Design review: a minibinder for the hydrogenase 1 maturation protease of Alteromonadaceae

The starting design is a 69-residue minibinder that lays two helices against its target, the hydrogenase 1 maturation protease from Alteromonadaceae. All structures here are modelled, and each effect is a computed judgment of the interface, not a measurement.

Target sequence: MLSVETTPPIDQIKNAAKRYAIIGVGNLLQRDDGVGVHAVRAMQPLLKSYSNVSCIDAGTLSYELLEWVASSDHTIVIDAAYMRCSPGTVRVFEDEAIADQFKQATTHSVHQITLRDTLLTSQTLYSKPSAVTLIGVEPEAIEWGTSLSPKVNAALSSIIDIAFACLSSDDVQAYKPATQKEAR

Starting binder: SNEQKREVLEILERYMKENSAELERLKDILANGDLSEEEREVVEEDIEFVERELRLKAEIYGKIEAMLN

On the binder's first helix, Gln4, Lys5, Glu7 and Val8 cover the target's Leu120, Thr121 and Thr124, while Ile11, Arg14 and Tyr15 surround the target's Asp117. Leu12 joins Leu56 and Lys57 of the second helix around the target's Tyr63, and the binder's Glu53 hydrogen-bonds to the target's Ser62 and Tyr63 backbone. Further along, the binder's Ile60, Lys63 and Ile64 meet the target's Leu66, Thr124 and Leu125. Each mutant carries swaps in the binder and is compared with the incumbent, the best design so far.

The first mutant, Q4N with E39W, is predicted to be neutral, so the starting design stays. Gln4 lies against the target's Leu120 and hydrogen-bonds to its Thr124, whereas the shorter Asn only grazes them. Position 39, on the second helix, has no lasting contact either way. The binder's Met67 picks up the target's Leu125, which may offset the loss.

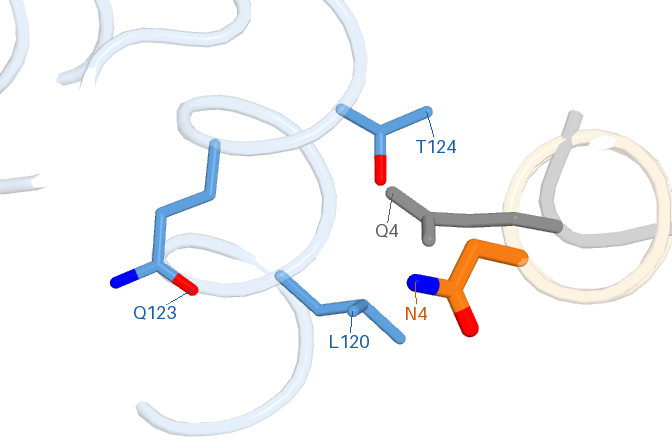
Q4N beside the target's Leu120, Gln123 and Thr124, with the old side chain gray, the new one orange and target residues blue. Throughout, dashed lines are the polar contacts of just the one model drawn; only those that persist from model to model count as bonds in the text.

For K5F, F49L and E53A, the predicted effect is strongly negative. Lys5 had rested on the target's Thr124, and Phe49 had brushed its Thr60 and Ser62. Ala cannot make the hydrogen bonds of Glu53, a plausible cost, but the mutant has no reliable placement from which to read new contacts.

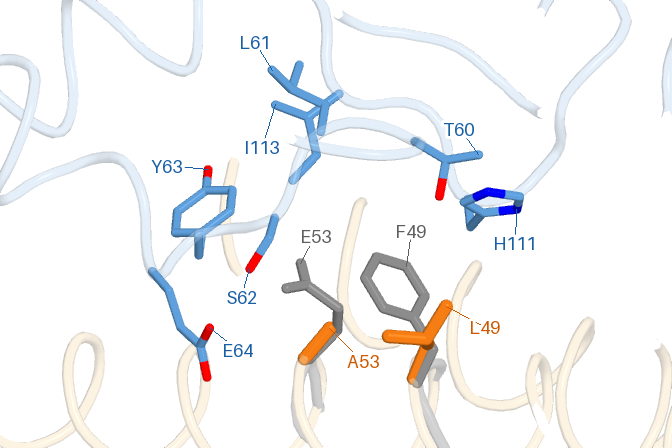
E53A and F49L, overlaid on the earlier design's pose, near the target's Thr60, Ser62 and Tyr63.

Y15F with L56F is expected to hurt badly. Phe lacks the hydroxyl that Tyr15 offers the target's Asp117, and a ring at 56 may crowd the target's Tyr63 where Leu fitted. Both explanations are tentative, since the model cannot place this binder with confidence.

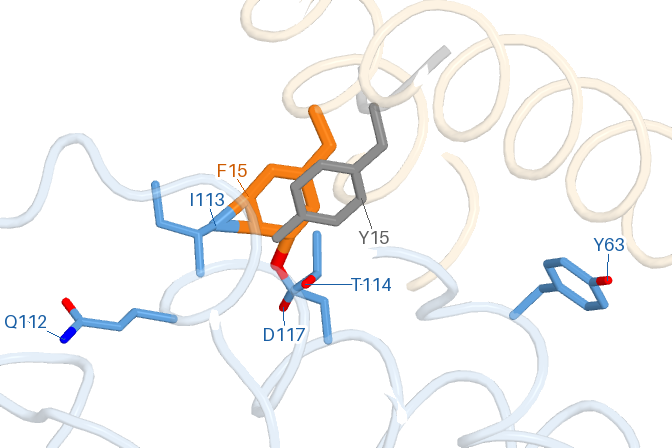
Y15F with the target's Tyr63, Thr114 and Asp117.

L12E with L56I is predicted to be deleterious, and again the pose is uncertain. Both leucines had pressed against the target's Tyr63. Glu brings charge to that nonpolar contact and Ile branches closer to the backbone, so either could spoil the fit.

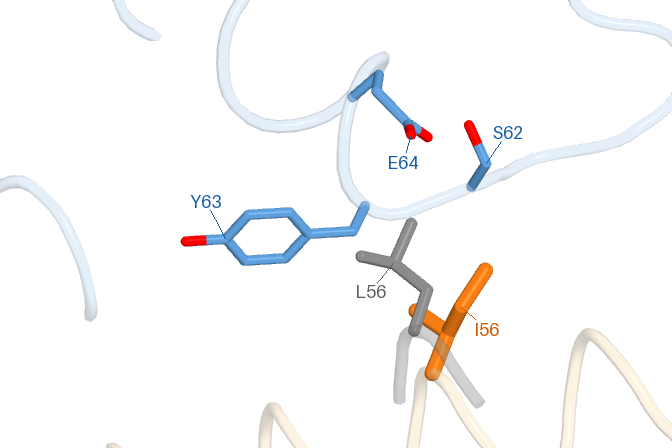
L56I beside the target's Ser62, Tyr63 and Glu64.

Pairing F49W with E53M has a negative predicted effect. Trp adds bulk by the target's Thr60 and Ser62, while Met has roughly the reach of Glu without its hydrogen-bonding oxygens. No dependable pose emerges to separate these possible causes.

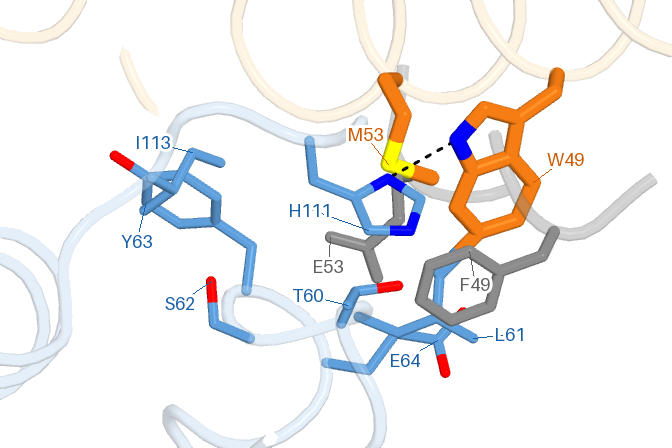
E53M and F49W near the target's Thr60, Ser62 and Tyr63.

E38L with K57I is predicted to be beneficial, and this mutant becomes the incumbent. Position 38 stays clear of the target. Ile57 sits on the target's Tyr63 as Lys did, perhaps giving the ring a better nonpolar partner, while the binder's Ile60 loses the target's Leu125. The contacts do not really explain the gain.

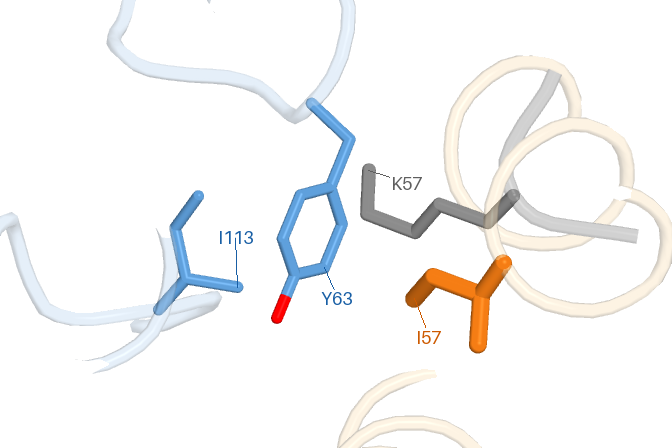
K57I with the target's Tyr63 and Ile113.

The combination of V8I, E22M and I57M is expected to hurt severely. Val8 had nestled among the target's Leu120, Thr121 and Thr124, where an extra carbon may not fit. Met57 puts a flexible chain where Ile met the target's Tyr63, and Glu22, on the first helix, had no stable partner. With the pose unresolved, no single swap can be blamed.

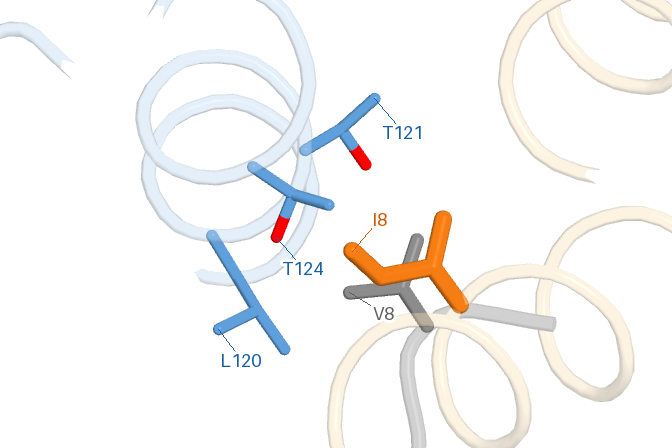
V8I among the target's Leu120, Thr121 and Thr124.

V42G and F49S together are predicted to be neutral and are not kept. Gly42, on the second helix, drops a faint contact with the target's Leu29. Ser49 gives up the packing that Phe makes in the incumbent against the target's Thr60 and Ser62, and the binder's Glu53 eases off the target's Tyr63 ring. These contacts seem dispensable here.

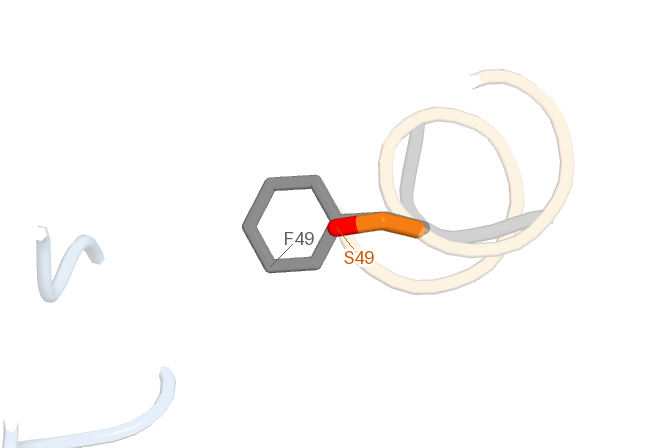
F49S, with the old binder superposed on the new pose and no target residue near enough to draw.

For N19F with V42G, the predicted effect is strongly positive, and both swaps are carried forward. Asn19, on the first helix, had no lasting partner, but Phe reaches His111 and Ile113 in a target loop, where a broad ring can cover nonpolar surface. The binder's Glu22 now hydrogen-bonds to that histidine, and Glu53 regains its bond to the target's Ser62. Gly42 again touches nothing. The loop contacts are the likely explanation, although neither swap is tested alone.

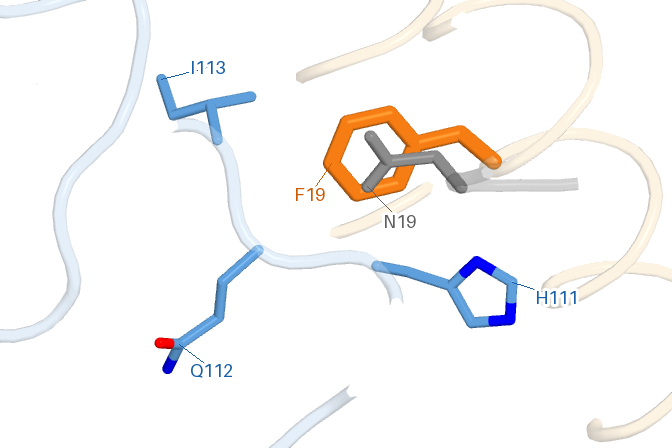
N19F beside the target's His111, Gln112 and Ile113.

Y15G with R52E is predicted to be highly deleterious. In the incumbent, Tyr15 packs against the target's Tyr63, Ile113 and Asp117 and hydrogen-bonds to Asp117 and the Thr114 backbone. Gly keeps none of this. On the second helix, Arg52 had formed a salt bridge with the target's Glu64, which Glu52 would instead repel. The binder's Phe19 also slips off the target's His111.

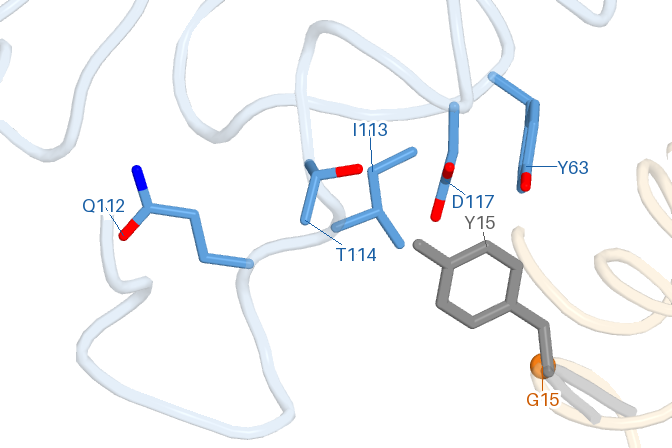
Y15G with the target's Tyr63, Ile113, Thr114 and Asp117.

E53V with L56R is expected to hurt greatly. Val53 still touches the target's Tyr63 but cannot bond to its backbone or to Ser62. Arg56 trades packing on the target's Tyr63 and Glu64 for a salt bridge with its Glu67. The binder's Leu12 and Tyr15 also leave Tyr63, and although Phe49 moves onto it, the new contacts appear to be a poor exchange.

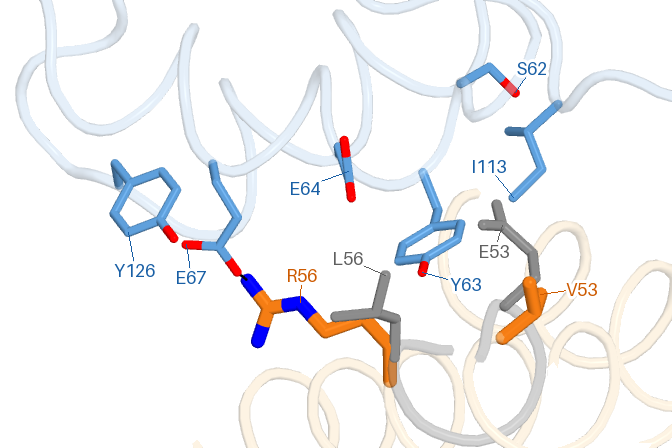
E53V and L56R near the target's Ser62, Tyr63, Glu64 and Glu67.

The predicted effect of Q4R, E22D and E51K is positive, making this mutant the incumbent. Arg4 packs on the target's Leu120 and Thr124 without the hydrogen bond Gln made, and position 51 stays out of contact. Asp22 keeps Glu's hold on the target's His111, adding a bond to its backbone and packing on Val110. The binder's Arg25 and Asp46 now hydrogen-bond to the target's Ser109, though Glu7 loses a salt bridge to the target's Arg116. The shorter acid may let the loop settle closer, but the gain belongs to the swaps as a set.

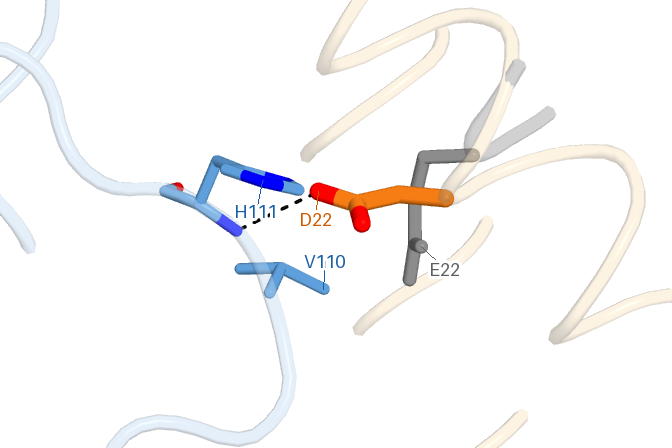
E22D against the target's Val110 and His111.

R4F with I64A is predicted to be deleterious. Phe4 leaves the target's Leu120 and only skims Thr124. Ala64 is too small to cover the target's Thr124 and Leu125 as Ile did, and the binder's Lys63 loses Leu125 too. Thinner packing along this target helix probably accounts for the decline.

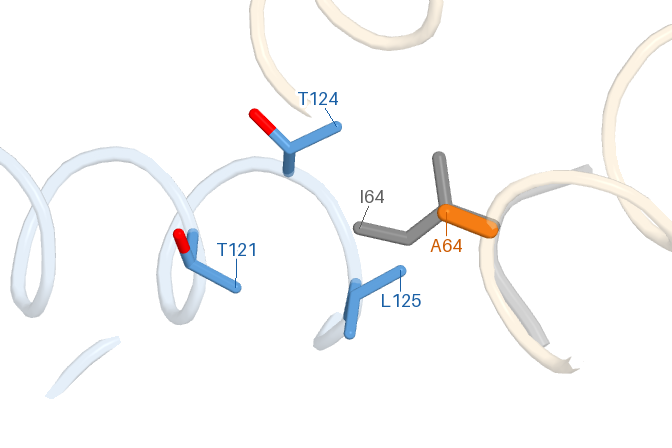
I64A beside the target's Thr121, Thr124 and Leu125.

For E53A with M67R, the predicted effect is sharply negative. Arg67, near the binder's end, turns a glancing contact with the target's Leu125 into packing and a backbone hydrogen bond. Ala53, however, loses all hold on the target's Ser62 and Tyr63, and the binder's Leu12 and Tyr15 come off that tyrosine. This suggests that Glu53 helps organize the surrounding packing.

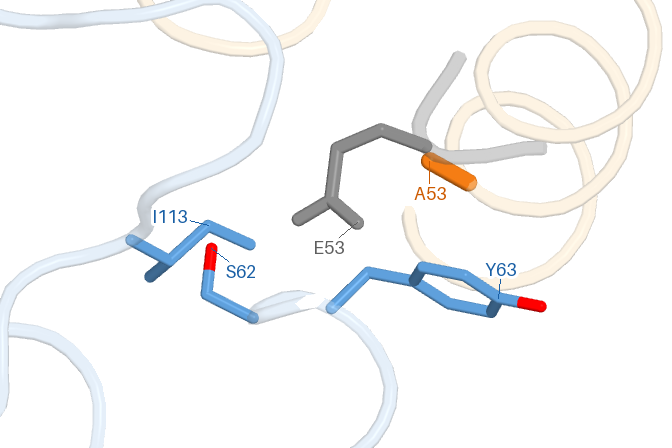
E53A with the target's Ser62, Tyr63 and Ile113.

E53Q with K63R is expected to hurt. Gln53 retains the bond to the target's Tyr63 backbone and touches Ile113, but loses the Ser62 hydrogen bond and the packing on Tyr63. Arg63 stays on the target's Leu125 and adds a hydrogen bond to its Tyr126. A neutral amide may be an incomplete substitute for the carboxylate at 53.

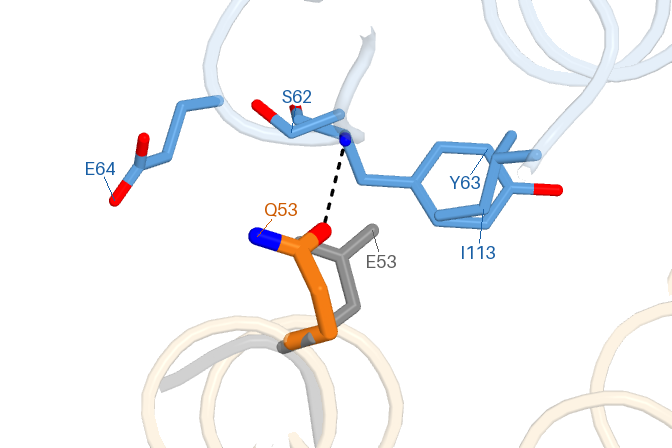
E53Q near the target's Ser62, Tyr63 and Ile113.

I11N, D22N and R25V together are predicted to be strongly deleterious. Asn11 stays against the target's Asp117 and adds a hydrogen bond. Yet Asn22 barely reaches the target's His111, and Val25 cannot replace Arg's bond to the Ser109 backbone. The binder's Asp46 and Val50 also let go of that loop, whose release is the likeliest cost.

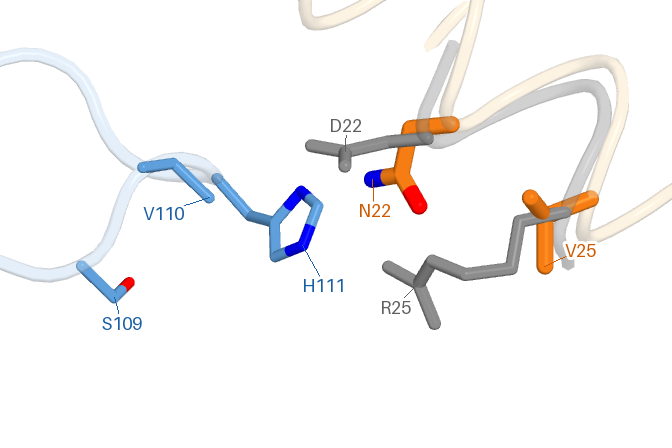
D22N and R25V beside the target's Ser109, Val110 and His111.

The best design overall is the incumbent carrying Q4R, N19F, E22D, E38L, V42G, E51K and K57I. Its interface is modelled with confidence, and its predicted improvement over the start is large.

Final binder: SNERKREVLEILERYMKEFSADLERLKDILANGDLSELEREGVEEDIEFVKRELRLIAEIYGKIEAMLN

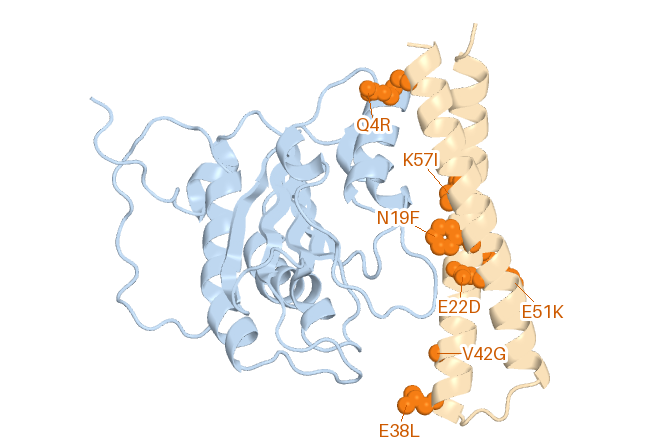
The whole final complex, with the target pale blue, the binder pale orange and side chains that differ from the start shown as orange spheres.

The predictions favor a binder that grips the target's Ser109 to Ile113 loop, with an aromatic ring at binder position 19, an acid at 22 (Asp in the best design), and hydrogen bonds from Arg25 and Asp46. They favor the binder's Tyr15, with both ring and hydroxyl, at the target's Asp117, and Glu53 at the target's Ser62 and Tyr63. Every mutant replacing either scores worse in prediction, though always alongside other swaps. The target's Tyr63 appears to want aliphatic partners, namely Leu12, Leu56, Ile57 and Ile60, while the helix bearing its Leu120 to Leu125 suits a compact Val8 and a full-sized Ile64. The changes to avoid, on these predictions, are charge or altered shape at binder positions 12 and 56, an acid at 52 facing the target's Glu64, and a new peripheral hydrogen bond gained at the expense of these central contacts.